Side-chain variants of a minibinder against topoisomerase II

This site on topoisomerase II posed a mixed chemical problem: its strands exposed leucine and methionine side chains among polar residues, while the surrounding loops were rich in aspartate and glutamate. A 74-residue minibinder faced this surface with two helices. All structures and binding effects described here were computed predictions, and none was measured.

Target sequence: MRMTASLLMANPRDEEEDDMALLCCHGTAGEMFLMTRFPDEEELEITLGEEPYLLRDLKVTLSAKRLLVEVAARDADVFGGDDVLEIEHASDGADRAEIEETLRILLAGVGTLEIN

Starting binder sequence: STGLQKKQFMALFRKISKAVEEYAKNNGINLTKREKARAENKFKMHLLRQNPFSEATSFTPEEVLKKFEEFVAQ

Co-folded model of the target and the binder:
């Protein structure tokens, strides 16, 4: 599954939401992708459609122009049957640093992060 | 740029959080933090798929609450 970000933003800690970490992508075709996690929980919540999923064993790859989210085959329903979401983005270096920080928090103990 | 858009999204997300809290209070609903976040996230997905970014971020707190009430009534 593919989308192009009109906005890719991250907040590593929302102090007003019990320190929830959040990554959000709004796509050029009106798509929405959301990742959230509370720091004291071992559960990552991902939403692309109408239903949120609690996921583990995922791999996320962040590069200058792409964010790849690979889920285990058992979790492919989150992407409508695909096990990979590819997000094209144009985030600059400062934005990428914040996205990377947030991804490290989101994935701690539940997935892996690759920075290219 | 993304700095301004991030600020606008965070302001909208704050309005959504307060709308869910107010709805729960007005209806005598006790939500755990996870239940609250899930309701917020489902509504974020709904609201931003139904409305352009510039329109959604301009909704007043009262409009956001009304839209949340309509969303949960579906």

Each trial mutated the best design so far, initially the starting binder, and was compared with it.

In trial 1, K42L in the binder's second helix left predicted binding about the same. Lysine had formed a salt bridge with target Glu51 and rested on Pro52, whereas leucine lay against Glu50. New contacts, including a salt bridge from binder Lys33 to target Asp40, may have offset the loss. The mutation was not kept.

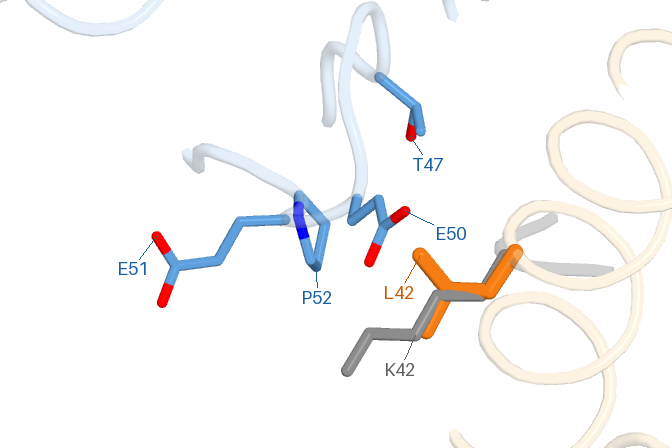
K42L, with the old side chain in gray, the new one in orange, and target Thr47, Glu50, Glu51 and Pro52 in blue. Each close-up shows one of several predicted models, with close polar atoms joined by dashes; some don't hold up in repeat predictions, and the text doesn't count them.

Trial 2, R38T in the same helix, improved predicted binding and was carried forward. Threonine replaced the arginine's salt bridge to target Glu45 with a hydrogen bond and stayed against Pro52. Binder Phe9 and Phe13 also gained contacts with target Met32 and Cys24, respectively, suggesting that the shorter side chain let the helices settle more favorably.

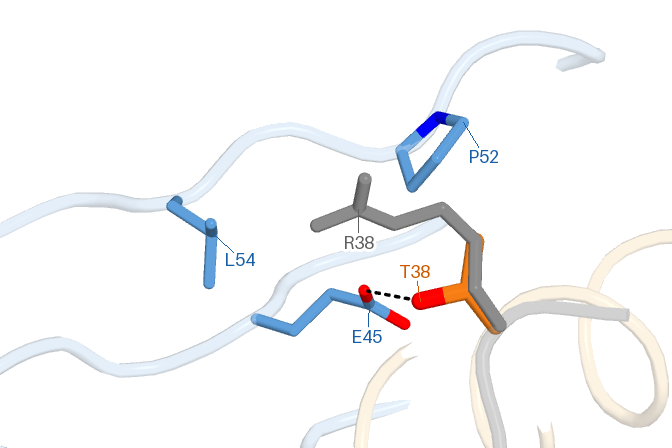
R38T beside target Glu45, Pro52 and Leu54.

Q5I, in the first helix, was predicted to weaken binding in trial 3 and was discarded. Both side chains touched target Leu7, so the local contact did not explain the result. Elsewhere, binder Phe9 lost target Cys24, and binder Arg34 lost a hydrogen bond to target Thr36.

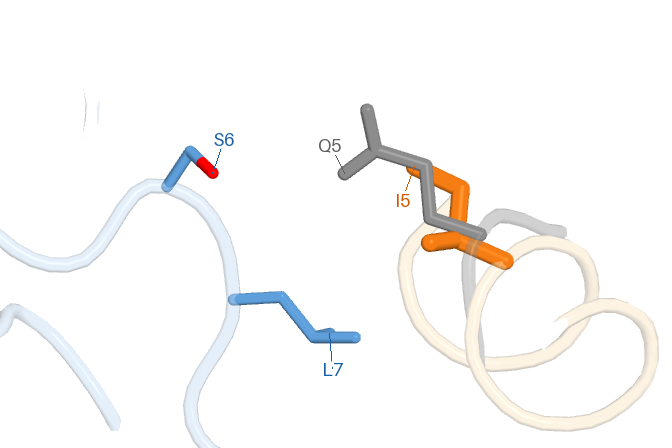
Q5I beside target Ser6 and Leu7.

Trial 4 introduced R34D in the second helix, and predicted binding was far weaker. Arginine had hydrogen-bonded to the backbone and side chain of target Thr36, lain against Phe38, and formed salt bridges with Glu41 and Glu45. Aspartate retained the Phe38 contact but placed a negative charge near Glu41. Exchanging a polar network for repulsion probably accounted for the loss, and arginine was retained.

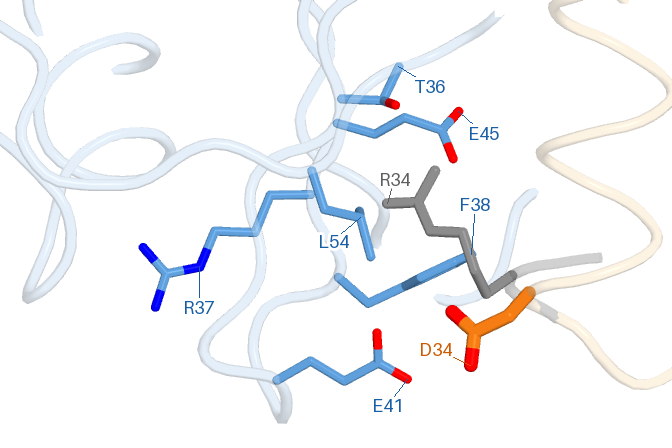
R34D among target Thr36, Phe38, Glu41 and Glu45.

In trial 5, K33N+A37F+M45E, all in the second helix, greatly reduced predicted binding and was rejected. Binder Asn33 lost the lysine's salt bridge to target Asp40 and its contact with Phe38, a ring that binder Phe37 touched as alanine had. Binder Glu45 lost the methionine's contacts with target Thr47 and Leu48 and set a charge against nonpolar Met32. The missing salt bridge and the poorly matched acid were plausible causes, but their effects could not be separated.

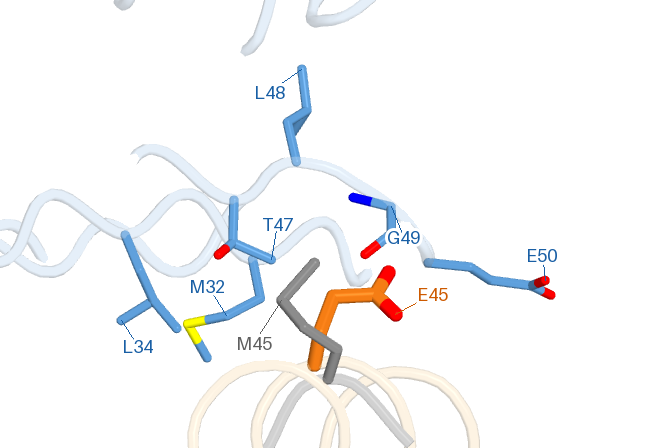
M45E with target Met32, Thr47, Leu48 and Gly49.

M45V alone was superior by the score in trial 6 and joined R38T in the best design so far. Valine preserved the methionine's contacts with target Met32, Leu48 and Gly49, while binder Asn41 took up the contact with target Thr47 and binder Leu48 reached target His26. A compact hydrophobic residue seemed to cover this patch while giving its neighbors room.

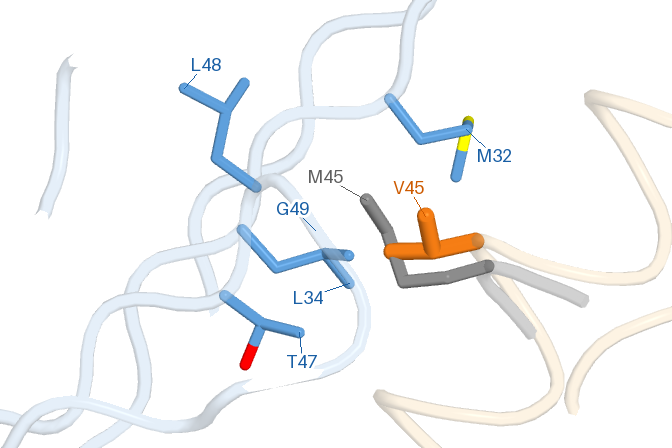
M45V with target Met32, Thr47, Leu48 and Gly49.

Trial 7 combined S17A+R34K+E40Y, which was far inferior by the score and was dropped. Binder Ala17 gave up the serine's hydrogen bond to target Glu17, while binder Tyr40 replaced an unfavorable charge pairing with packing against that glutamate. Binder Lys34 formed salt bridges with target Glu41 and Glu43 but lacked the arginine's bonds to Thr36 and Glu45. Positive charge alone may have been insufficient there, although the accompanying mutations left this uncertain.

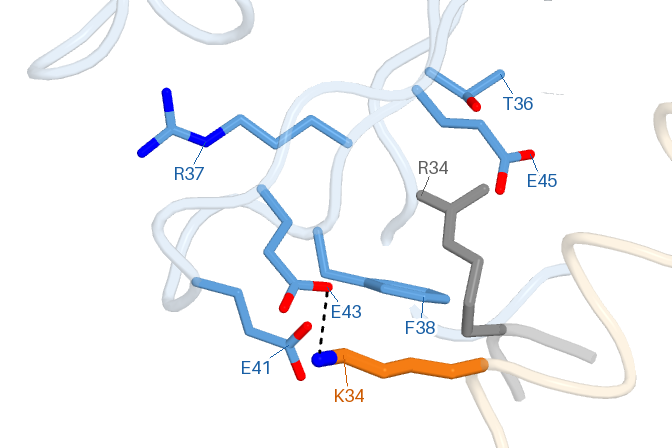
R34K among target Thr36, Phe38, Glu41, Glu43 and Glu45.

With A37S, in trial 8, predicted binding was weaker, so alanine stayed. Serine still touched target Phe38, but binder Arg34, one helical turn away, lost that ring and its hydrogen bonds to target Thr36. The added hydroxyl may have disturbed the arginine's placement.

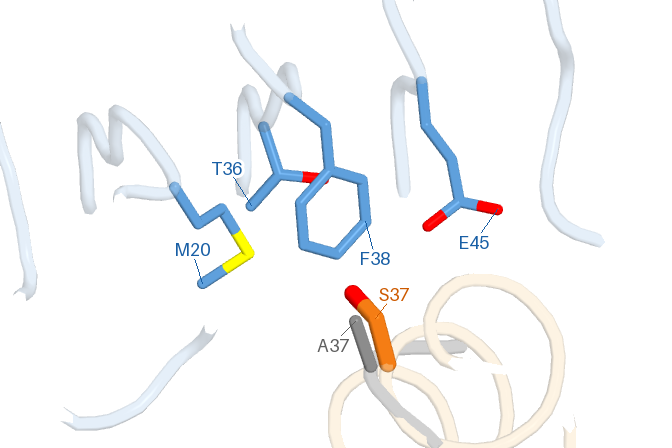
A37S near target Met20, Thr36, Phe38 and Glu45.

In trial 9, K42L+L48S+R49M in the second helix was predicted to strengthen binding, and all three mutations were carried forward. Binder Leu42 lay against target Glu50, Glu51 and Pro52, a loop that the lysine by then only grazed. Binder Ser48 kept the leucine's contact with target Met32 and formed hydrogen bonds to His26 and the Gly30 backbone. Binder Met49 exchanged the arginine's hydrogen bond to the backbone of target Leu48 for contact with Gly30. Both the loop packing and the new hydrogen bonds could have helped. K42L alone had been neutral in an earlier background, and no single mutation could be credited.

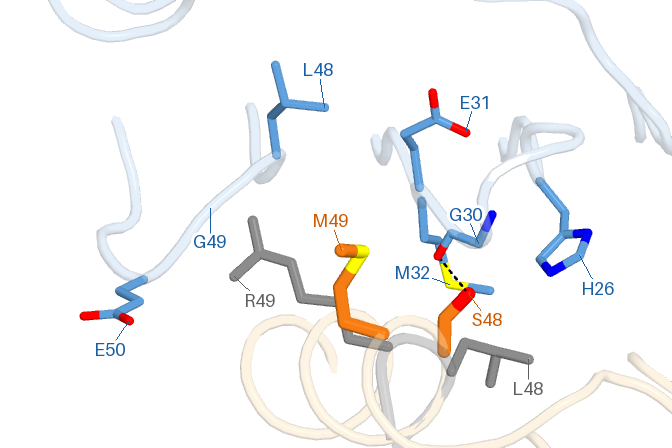
L48S and R49M with target His26, Gly30, Met32 and Leu48.

Predicted binding was greatly reduced by R34M+K36E+E40D in trial 10, and the variant was rejected. It could not be placed reliably on the target, so its contacts were unknown. The mutations removed the polar network of binder Arg34, reversed the charge of binder Lys36, which had paired with target Glu17, and left an acid at binder position 40. The more negative helix was probably ill suited to the acidic loops.

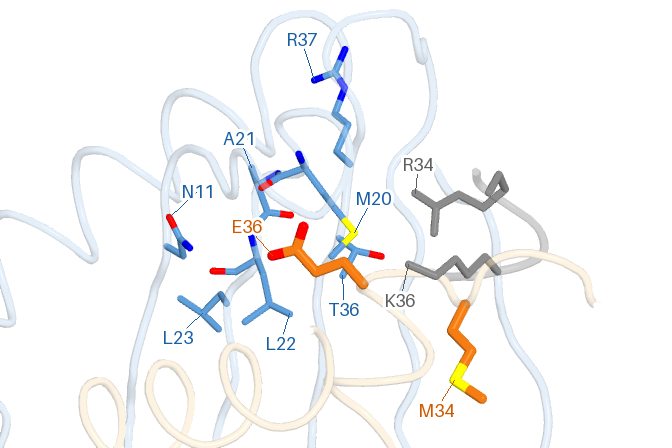
R34M and K36E laid onto the earlier design's pose, with target Met20, Leu22, Thr36 and Arg37.

Trial 11, R14M in the first helix, left predicted binding essentially unchanged and was not adopted. Methionine stayed against target Glu16 but lost the arginine's salt bridges to Asp14 and Glu16. These pairs apparently contributed little net benefit, as is common where water competes for charged groups.

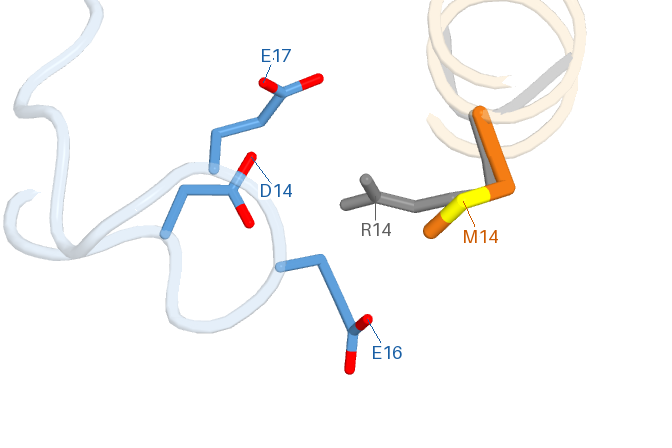
R14M beside target Asp14, Glu16 and Glu17.

K44V, in the second helix, made little difference to predicted binding in trial 12 and was set aside. The side-chain contact moved from target Leu34 to Met32, while binder Phe9 exchanged target Leu7 and His26 for Leu22 and Cys24. The two packing arrangements seemed comparable.

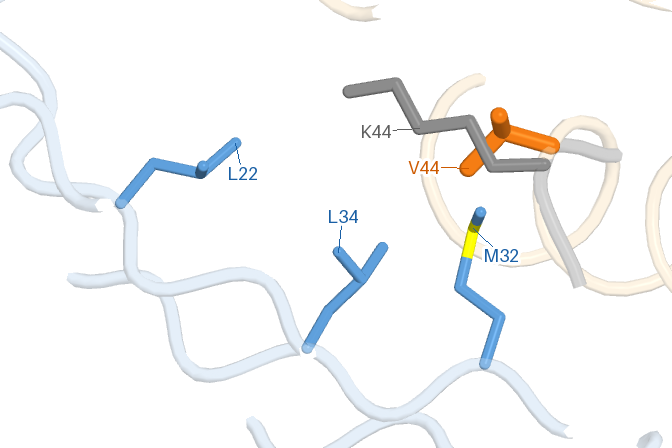
K44V near target Leu22, Met32 and Leu34.

In trial 13, A37G was about equal by the score and was not kept. Glycine lost the alanine's contact with target Phe38 and only brushed Glu45, suggesting that the methyl group was dispensable. Binder Arg34 lost just its bond to the backbone of target Thr36, a smaller disruption than had accompanied A37S.

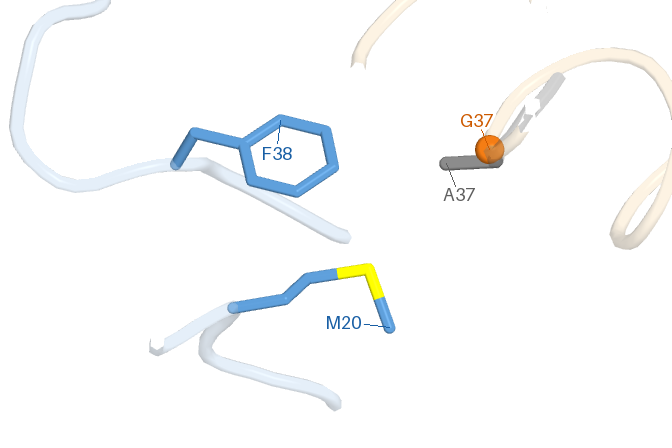
A37G beside target Met20 and Phe38.

Trial 14 tested K36M in the second helix, and predicted binding was roughly unchanged. The lysine's salt bridge to target Glu17 disappeared, and methionine found no lasting partner. Either the bridge mattered little or a new hydrogen bond from binder Thr2 to target Asp95 compensated. Lysine remained.

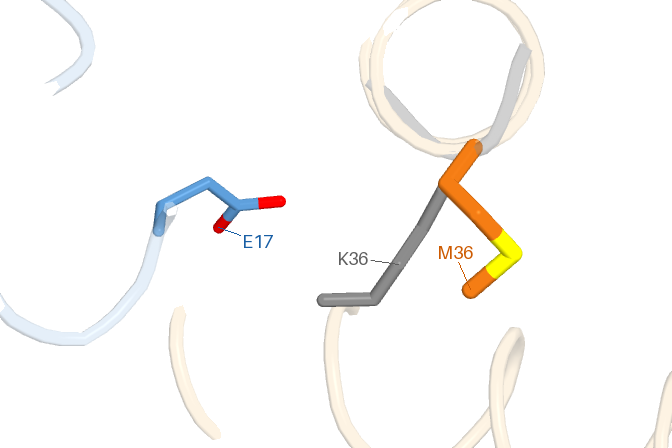
K36M beside target Glu17.

K6M+F13G+L42A reduced predicted binding in trial 15 and was discarded. In the first helix, binder Met6 touched target Leu7 and Met9 but lost the lysine's salt bridge to Glu98. Binder Gly13 gave up the phenylalanine's packing across target Met9, Leu22, Cys24 and Met32. In the second helix, binder Ala42 reached only target Glu50. Lost hydrophobic coverage and glycine's low helix propensity were plausible contributors, although no mutation was isolated.

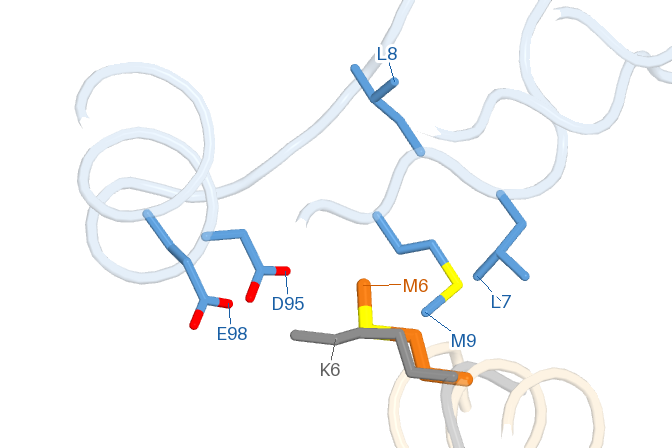
K6M with target Leu7, Met9, Asp95 and Glu98.

In trial 16, F9N+R14Y+K33A gave far weaker predicted binding and was rejected. No dependable model of the complex emerged. Previously, binder Phe9 had covered target Leu7, Met9, His26 and Met32, and binder Arg14 and Lys33 had paired with acidic loops. Because R14M had been tolerated, loss of the ring or the lysine seemed the likelier cause, though a penalty from tyrosine could not be excluded.

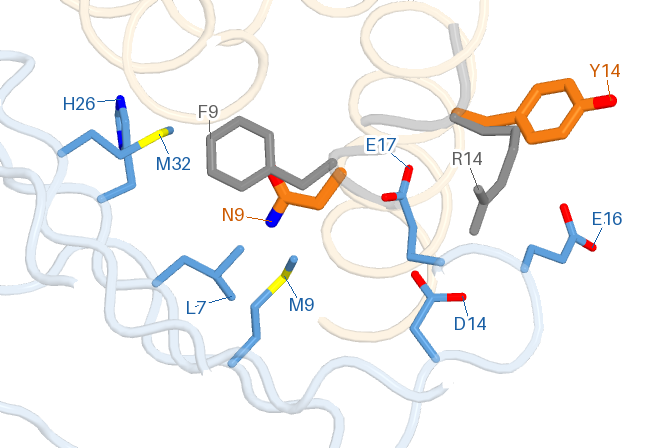
R14Y and F9N laid onto the earlier design's pose, with target Leu7, Met9, Asp14, Glu16, His26 and Met32.

A37I had no clear effect on predicted binding in trial 17 and was not adopted. Isoleucine kept the alanine's contact with target Phe38 and also reached Glu17, Met20 and Thr36. The position appeared to have room for a larger side chain, but the extra contacts brought no predicted gain.

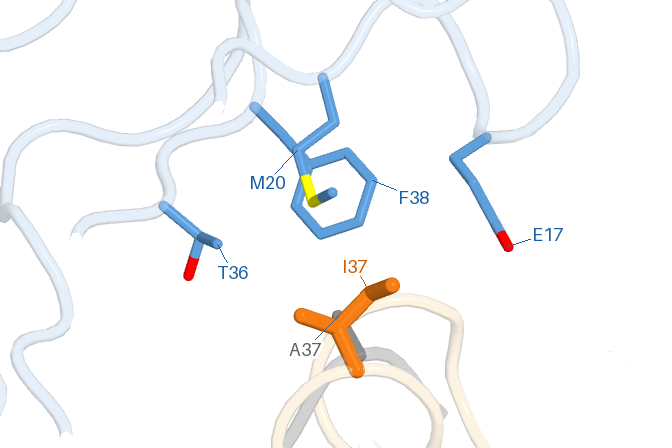
A37I among target Glu17, Met20, Thr36 and Phe38.

In trial 18, T38S left predicted binding about the same, and threonine was retained. Serine preserved the hydrogen bond to target Glu45 but lost the packing against Glu45 and Pro52. A short side chain bearing a hydroxyl therefore seemed sufficient.

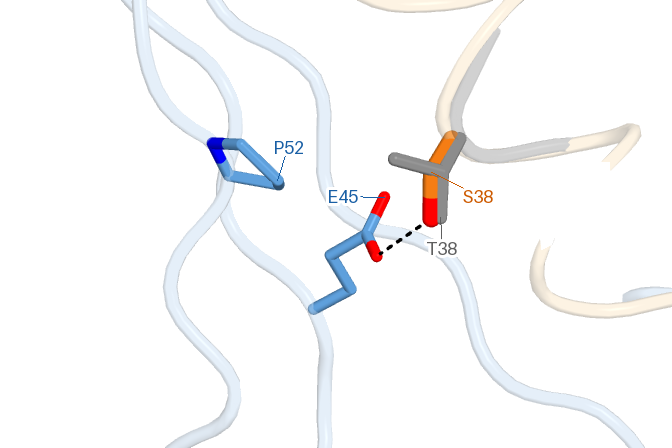
T38S beside target Glu45 and Pro52.

The best design overall was that of trial 9, carrying R38T+K42L+M45V+L48S+R49M. Its predicted binding was far stronger than that of the starting binder, and its interface was modelled with confidence.

Final binder sequence: STGLQKKQFMALFRKISKAVEEYAKNNGINLTKREKATAENLFKVHLSMQNPFSEATSFTPEEVLKKFEEFVAQ

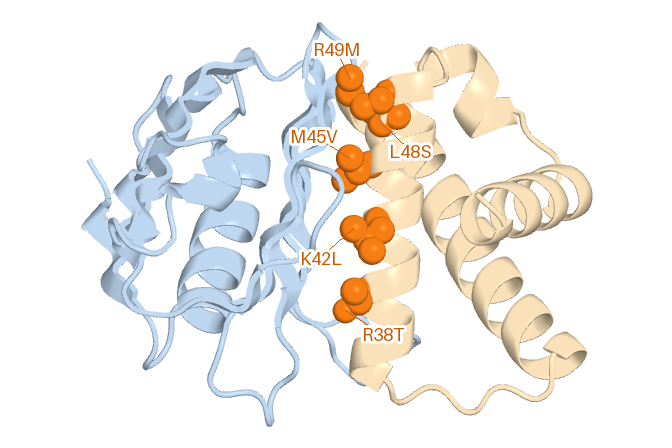
The final complex, with the target in pale blue, the binder in pale orange, and side chains that differ from the start as orange spheres.

Taken together, the predictions favored hydrophobic coverage of the target's strands, bordered by well-placed polar groups. On the binder's first helix, Phe9 and Phe13 covered the surface around target Met9 and Met32, and binder Lys6 paired with target Glu98, although these positions were changed only in combinations. On the second helix, Arg34 was the clearest anchor, linking target Thr36, Glu41 and Glu45, and every variant lacking it was far inferior by the score. Beside it, binder Lys33 paired with target Asp40. The predictions also favored threonine or serine at binder position 38, a compact hydrophobic residue at 45, and Leu42, Ser48 and Met49 as a group.

Binder positions 14, 36 and 44 each tolerated a nonpolar replacement, and position 37 accepted glycine or isoleucine. The predictions disfavored an acid at binder position 34, isoleucine at 5 and serine at 37, along with combinations that removed either aromatic ring or added negative charge to the face of the second helix that met the target.